The target is PerR, a peroxide-responsive repressor from Eubacteriales bacteria. The binder is a nanobody that meets it through the loops CDR1, CDR2 and CDR3.

Target sequence: MKYSRQRRLILDIVKSNPVHPTAEWVYQQAREEMPSIGIATVYRNLNALSNIGEIERISSADGIDRFDGNAAEHYHMQCCKCGKLIDLKAKDTAALEELRKVINTTFDVAGEDITVTTTLLRGVCDKCADTKN

Starting nanobody: QVQLVESGGGLVQSGDSLRLSCTASGRTSSIFGTGWYRQAPGKRRELVADIFPGDLTEYADSVKGRFTISRDNTKDTVYLQMNSLKPEDTAVYYCNAFAWDGDGDYWGKGTQVTVSS

Here is the predicted structure of the unmutated complex.
Amino acid sequence: MKYSRQRRLILDIVKSNPVHPTAEWVYQQAREEMPSIGIATVYRNLNALSNIGEIERISSADGIDRFDGNAAEHYHMQCCKCGKLIDLKAKDTAALEELRKVINTTFDVAGEDITVTTTLLRGVCDKCADTKN
Amino acid sequence: QVQLVESGGGLVQSGDSLRLSCTASGRTSSIFGTGWYRQAPGKRRELVADIFPGDLTEYADSVKGRFTISRDNTKDTVYLQMNSLKPEDTAVYYCNAFAWDGDGDYWGKGTQVTVSS
Repeated sequence: MKYSRQRRLILDIVKSNPVHPTAEWVYQQAREEMPSIGIATVYRNLNALSNIGEIERISSADGIDRFDGNAAEHYHMQCCKCGKLIDLKAKDTAALEELRKVINTTFDVAGEDITVTTTLLRGVCDKCADTKN
Repeated sequence: QVQLVESGGGLVQSGDSLRLSCTASGRTSSIFGTGWYRQAPGKRRELVADIFPGDLTEYADSVKGRFTISRDNTKDTVYLQMNSLKPEDTAVYYCNAFAWDGDGDYWGKGTQVTVSS
């Protein structure tokens, strides 16, 4: 489907950034290319892109939504010390499949296949773990 | 679902003030933005003001310095303080809310504001 200029810009900002940006950050970046773009337009496009699966909205423990341009099934960890949201890389595809099987056999769900779109975990990132305990 | 109820409209004279209220009910936790639009007879609906997380606000140029949008999250209510009203501000004012559920915007039924010269 062809996107408007505004929606394409917003998508590119989210997808090209290795950080999981907030809506406010996306808005500030979008204004550099389109100075007249409104806050409502940015939020509306982030919502639309999330609803069709082009990006993923992540509700963090800090109450601030962030957006991930990688909509593929994966896991995030928010550092308990610095607050950074980190993509967790699986060792291989087989490890992820085993995790999915465990999820599907662990919970009392009426036989439906549970799919993981995104999961937020809590832990300590490598940088914070390398500093004093 | 979200329901929006406006109040505070009326007939006033040029130079007067009014405060509009918009109270949300239902699944209000999914709302990420609330705003006011207005529509005068024979004109298209236009943004007046909106407010987003972090108290990010937008105003139409025609109302900057005269109107102020604010919110009280404990009451799920957004206010539009309208000062120095002009006959050109005469319109039906609609509350609008944006929610993450993705089914489009929510709208109130509107409240009439009439400013006589």

The site centers on a PerR helix carrying Ile39, Ala40, Tyr43, Arg44 and Asn47, flanked by Glu24 on another helix and Arg57, Asp65 and Phe67 on strands. Below, target residues are always identified as such, and all others are the nanobody's. Numbering runs sequentially along each chain, without an antibody scheme.

Every structure and outcome here is computed, with the predicted interface standing in for a measurement. Each candidate is built from and compared with the parent sequence, the best design up to that point.

Q: Do Phe52 to Ser and Pro53 to Asp, both in CDR2, make this a weaker binder?

A: Yes, weaker by prediction. In the parent, Phe52 rests against the target's Ile39, Ala40 and Tyr43, and Pro53 also touches that tyrosine. The candidate has no reliable pose, but small polar side chains probably cover this greasy patch poorly.

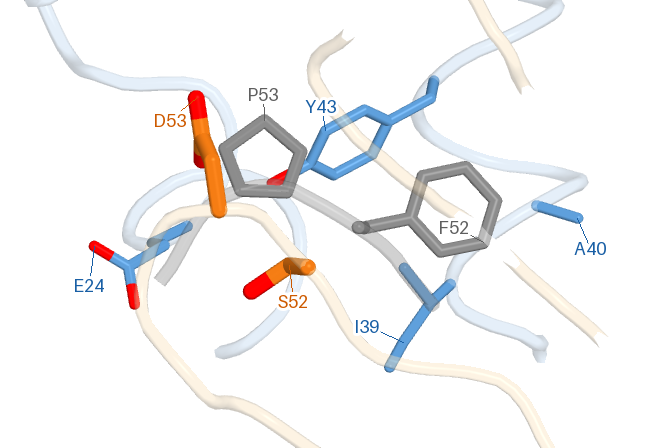
Phe52 to Ser and Pro53 to Asp near target Glu24, Ile39, Ala40 and Tyr43, with old side chains gray, new ones orange and target residues blue. In every panel, a dashed line is a polar contact in that particular model; the text goes by what most predictions agree on, which may be fewer bonds.

Q: What's the verdict on Asp50 to Asn with Leu56 to Ile?

A: Unfavorable: weaker predicted binding. In CDR2, Asp50 only grazes the target's Ala40, while Leu56 lies against PerR's Glu24 and Ile39. Both swaps look mild, yet the candidate cannot be placed confidently, so contacts offer no explanation.

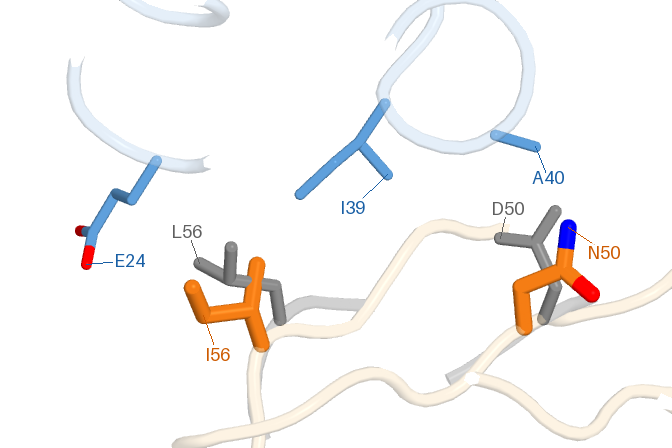
Leu56 to Ile and Asp50 to Asn, with target Glu24, Ile39 and Ala40.

Q: Do Phe52 to Met and Ala99 to Ser reduce binding?

A: Yes, they are predicted to. Methionine keeps position 52 hydrophobic but gives up the flat ring. Ala99, in CDR3, hydrogen-bonds to the target's Asn47 through its backbone, which serine could do too. That hints at the ring as the loss, though the new pose is too uncertain to tell.

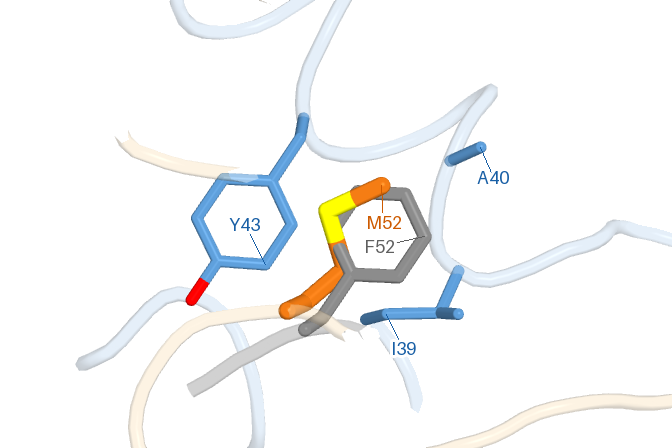
Phe52 to Met, with target Ile39, Ala40 and Tyr43.

Q: Might Leu56 to Tyr and Phe98 to Leu weaken the binder?

A: Not weaker; predicted to be stronger, in fact. Tyr56 keeps leucine's contacts with the target's Glu24 and Ile39, reaches its Tyr27, and hydrogen-bonds to its Glu24 and Gln28. A ring tipped with a hydroxyl seems suited to this partly polar edge. In CDR3, Leu98 retains the contact with PerR's Arg44 but lets go of its Ala40. Both swaps enter the parent sequence.

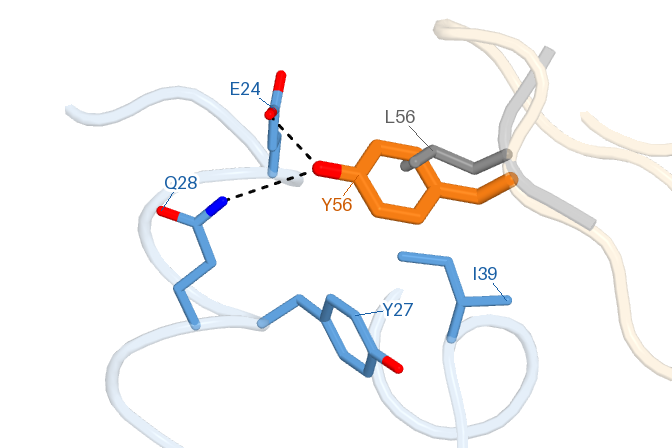
Leu56 to Tyr, with target Glu24, Tyr27, Gln28 and Ile39.

Q: Where does binding land with Glu58 to Pro and Trp100 to Phe?

A: Far lower, by prediction. Glu58, in CDR2, hydrogen-bonds to the backbone of the target's Ile39. Trp100, in CDR3, nestles among PerR's Tyr43, Asn47, Arg57 and Phe67 and hydrogen-bonds to its Asp65. No trustworthy pose emerges, but neither new side chain can form those bonds.

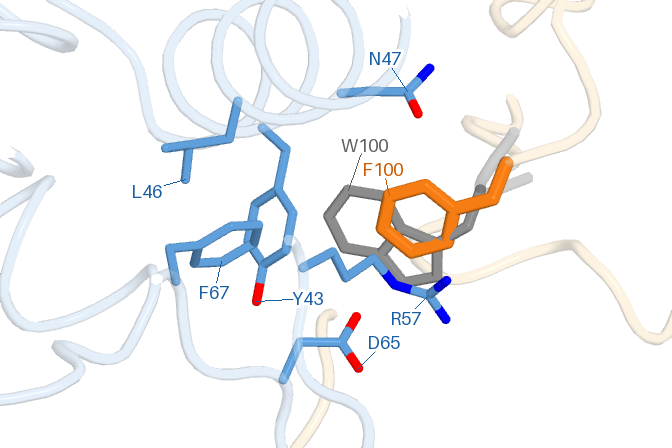
Trp100 to Phe, with target Tyr43, Leu46, Asn47, Arg57, Asp65 and Phe67.

Q: Do Leu98 to Glu and Asp101 to Gly cut into binding?

A: No, predicted binding increases. Glu98 stays against the target's Arg44 and adds a salt bridge, while Asp105 loses its own bridge to that arginine. The backbone at 101, already bonded to PerR's Asn47, now also reaches its Asn51, perhaps because glycine lets CDR3 bend more freely. Both swaps carry forward.

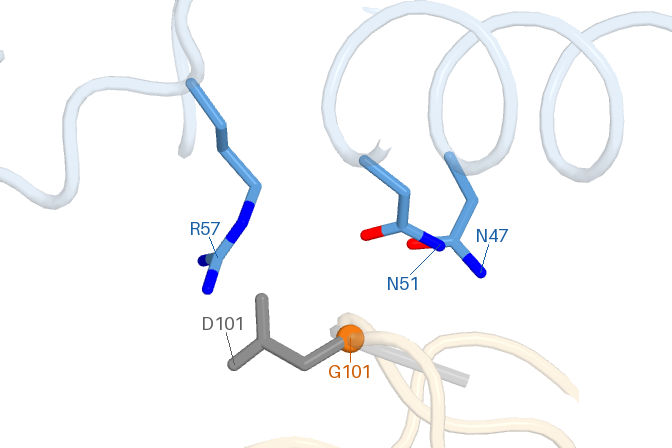
Asp101 to Gly, with target Asn47, Asn51 and Arg57.

Q: Is the binder weaker with Phe52 to Tyr and Gly101 to Lys?

A: Yes, the prediction is weaker. Tyr52 touches the same target residues as phenylalanine, with no new bond from its hydroxyl. Lys101 keeps the backbone bond to PerR's Asn47 but drops the one to its Asn51, the more visible loss.

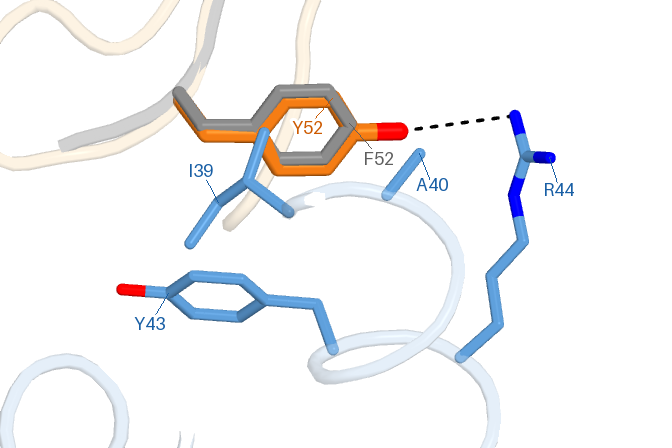
Phe52 to Tyr, with target Ile39, Ala40, Tyr43 and Arg44.

Q: What's the call on Asp50 to Met plus Phe52 to Ile?

A: Unfavorable: much weaker computed binding. Position 50 still only skims the target, and Ile52 meets the same neighbors as the ring did. Phe32, in CDR1, gains contact with PerR's Arg44, while Glu58 slips off its Ile39. These shifts hardly explain so large a drop.

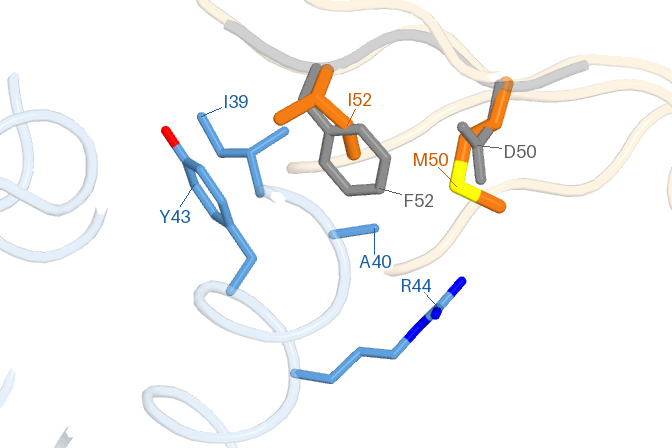
Phe52 to Ile and Asp50 to Met, with target Ile39, Ala40, Tyr43 and Arg44.

Q: Do Phe32 to Thr and Glu98 to Trp lower binding?

A: Yes, sharply, in the prediction. Phe32 leans on the target's Tyr43 and Asn47, a surface threonine is probably too small to span. Tryptophan cannot replace Glu98's salt bridge to PerR's Arg44. With no dependable pose, either swap could be responsible.

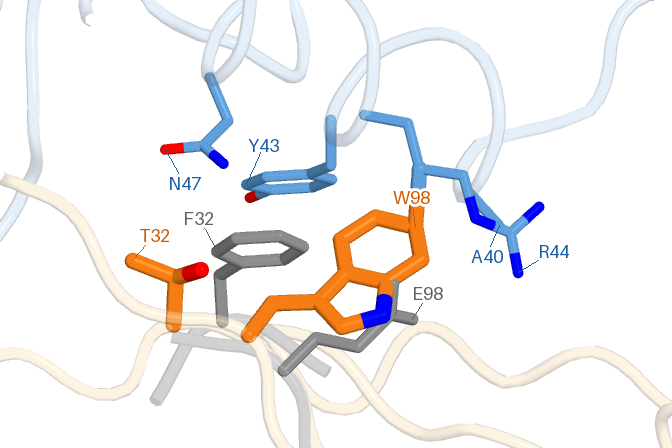
Glu98 to Trp and Phe32 to Thr, with target Ala40, Tyr43, Arg44 and Asn47.

Q: Would Pro53 to Arg and Gly101 to Asp leave us with a weaker binder?

A: Yes, a weaker one is expected. Arg53 still touches the target's Tyr43, and adds a salt bridge to its Asp65 and a bond to its Gly63 backbone. Asp101 pairs with PerR's Arg57 but loses the bond to its Asn51. The loop shapes that proline and glycine allow may be worth more than the new charge pairs.

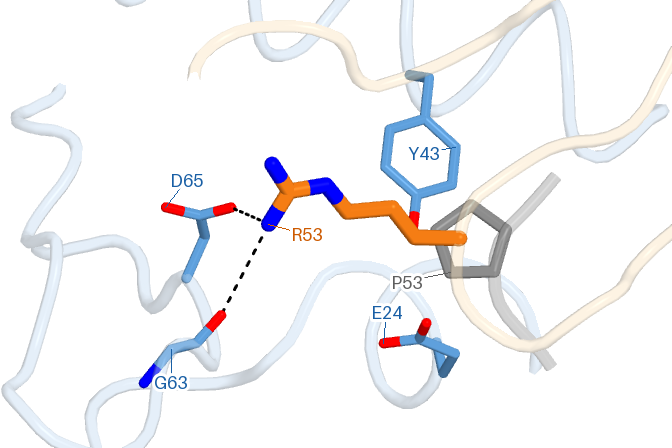
Pro53 to Arg, with target Glu24, Tyr43, Gly63 and Asp65.

Q: How does binding fare with Pro53 to Tyr and Glu58 to Trp?

A: Poorly: it is modelled as far weaker. Tyr53 stays against the target's Tyr43 and adds a backbone hydrogen bond to it. Trp58, however, finds no lasting contact where glutamate touched PerR's Ile39, so its bulk seems to buy nothing.

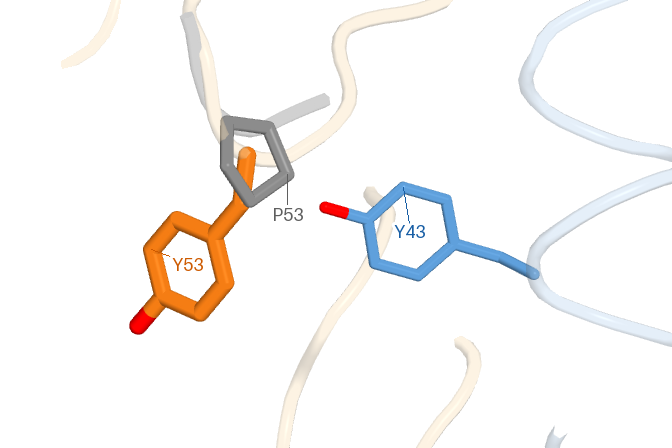
Pro53 to Tyr, with target Tyr43.

Q: Do Glu98 to Leu and Gly102 to Tyr reduce binding?

A: No, they increase it in the prediction. Leu98 keeps touching the target's Arg44, and the salt bridge passes back to Asp105. Gly102 merely brushed PerR's Asn51, whereas Tyr102 bonds to its Asn47 through the backbone. Ala99 regains its bond to that same asparagine, and Asp103 gains one to the target's Asn51. The whole loop appears to sit better, and both swaps join the parent sequence.

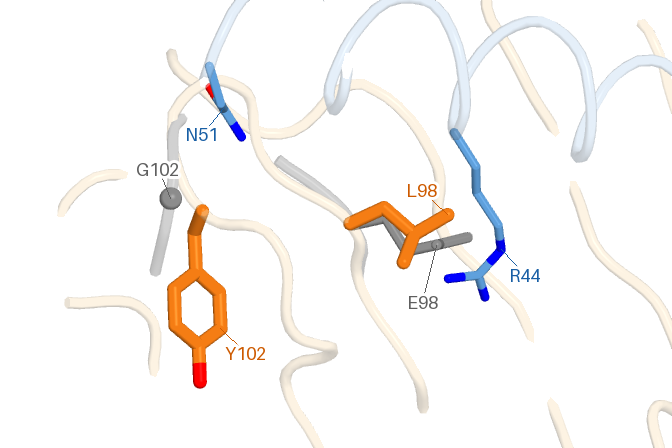
Glu98 to Leu and Gly102 to Tyr, with target Arg44 and Asn51.

Q: Could Gly101 to Ala and Asp105 to Leu make the binder weaker?

A: Yes, far weaker as computed. Ala101 keeps glycine's backbone bonds, but Leu105 gives up the salt bridge to the target's Arg44 and gains nothing steady. Ala99, Tyr102 and Asp103 also lose their hydrogen bonds, suggesting that CDR3's contacts depend on one another.

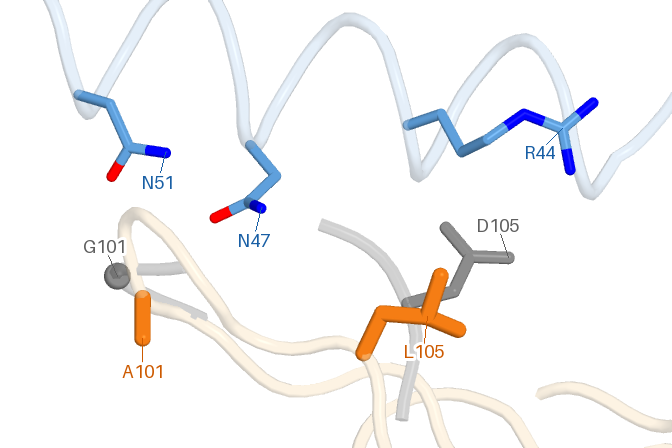
Gly101 to Ala and Asp105 to Leu, with target Arg44, Asn47 and Asn51.

Q: What's the verdict on Glu58 to Arg with Tyr102 to Asp?

A: Unfavorable: predicted binding falls. Arg58 loses the bond to the target's Ile39 backbone and only skirts its Ala40. Backbone NH groups at the start of a helix generally favor an acidic partner, which may be why. Asp102 preserves the bond to PerR's Asn47, but Gly101 loses hold of its Asn51.

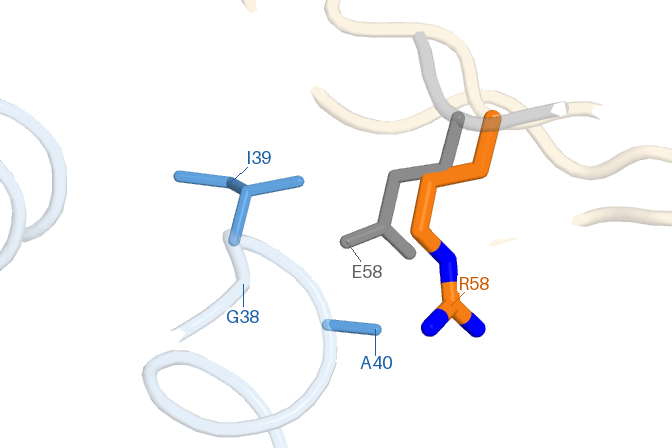
Glu58 to Arg, with target Gly38, Ile39 and Ala40.

Q: Do Leu98 to Arg and Gly101 to Ser diminish binding?

A: Yes, greatly, by prediction. Arg98 replaces a neutral contact with a positive charge beside the target's Arg44, a likely repulsion, and Asp105's salt bridge disappears. Ser101 misses PerR's Asn51. A bond gained between Glu58 and the target's Ala40 backbone does not compensate.

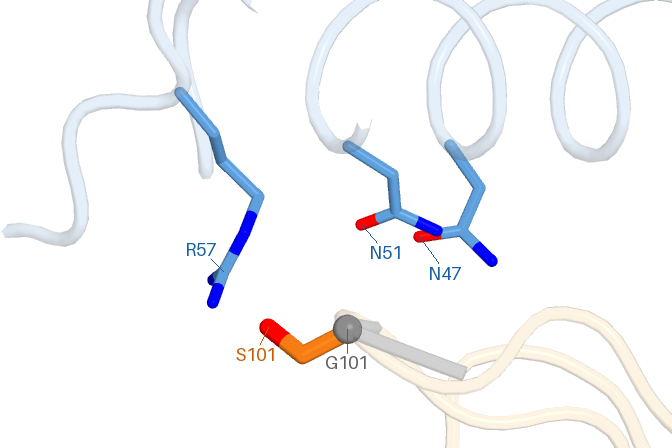
Gly101 to Ser, with target Asn47, Asn51 and Arg57.

Q: Do Trp100 to Ser and Asp103 to Thr give a weaker binder?

A: Yes, much weaker in the model. Ser100 touches only the target's Arg57, abandoning its Tyr43, Leu46, Asn47, Asp65 and Phe67. Thr103 keeps the bond to PerR's Asn51 and adds contact with its Ala48, while Glu58 and Gly101 lose hydrogen bonds. The missing tryptophan ring is the likeliest cause.

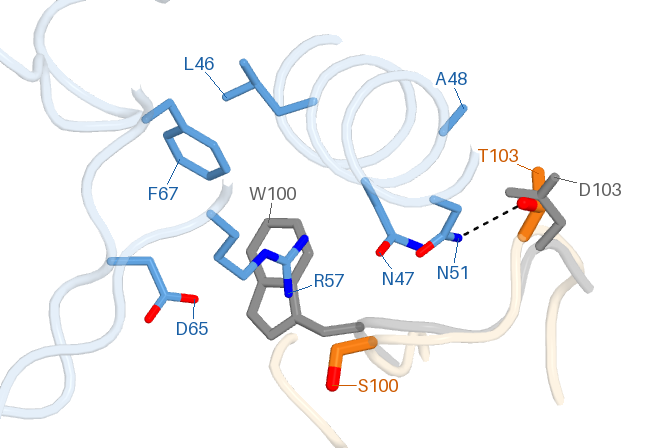
Trp100 to Ser and Asp103 to Thr, with target Leu46, Asn47, Ala48, Asn51, Arg57, Asp65 and Phe67.

Q: How does binding come out with Pro53 to Tyr and Asn96 to Tyr?

A: Far weaker, as predicted by the model. Tyr53 only brushes the target's Tyr43, where proline sat firmly. At the base of CDR3, Tyr96 loses asparagine's faint contact with PerR's Arg44. Tyr102 shifts to the target's Asn51, giving up its earlier bond, and Ala99 and Asp103 lose theirs. The added bulk may unseat the loops.

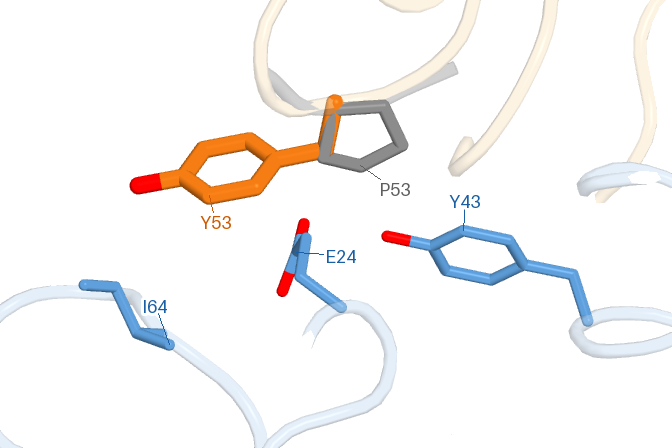
Pro53 to Tyr, with target Glu24, Tyr43 and Ile64.

The best design overall carries Leu56 to Tyr, Phe98 to Leu, Asp101 to Gly and Gly102 to Tyr. It has a confidently modelled interface and is predicted to bind far better than the starting nanobody.

Final nanobody: QVQLVESGGGLVQSGDSLRLSCTASGRTSSIFGTGWYRQAPGKRRELVADIFPGDYTEYADSVKGRFTISRDNTKDTVYLQMNSLKPEDTAVYYCNALAWGYDGDYWGKGTQVTVSS

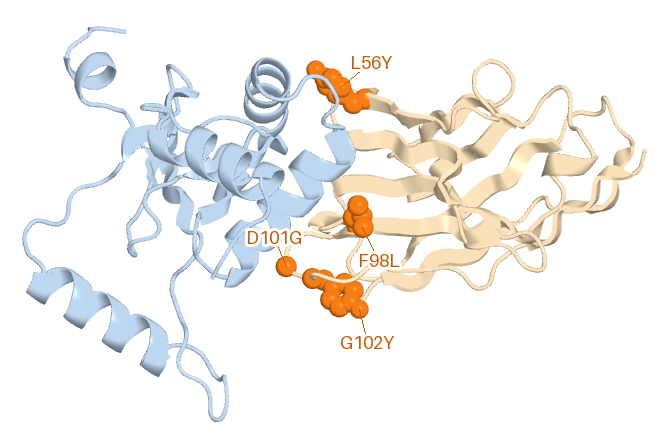
The final complex, with the target pale blue, the binder pale orange and side chains that differ from the start as orange spheres.

Because swaps came in pairs, each position's preference is an inference. The predictions favor hydrophobic cover around the target's Tyr43, supplied by Phe32, Phe52, Pro53 and the broad ring of Trp100, which also bonds to PerR's Asp65. Near the target's Ile39, they favor an acidic Glu58 for the exposed backbone and Tyr56 for the polar edge beyond.

PerR's Arg44 appears to want an acidic partner, best supplied here by Asp105 with leucine at 98. The target's Asn47 and Asn51 want hydrogen bonds from the backbone of Ala99, Gly101 and Tyr102 and from Asp103. The predictions argue against replacing the rings at 32, 52 and 100, changing Pro53 or Glu58, giving position 101 a side chain, or putting a positive charge beside the target's Arg44.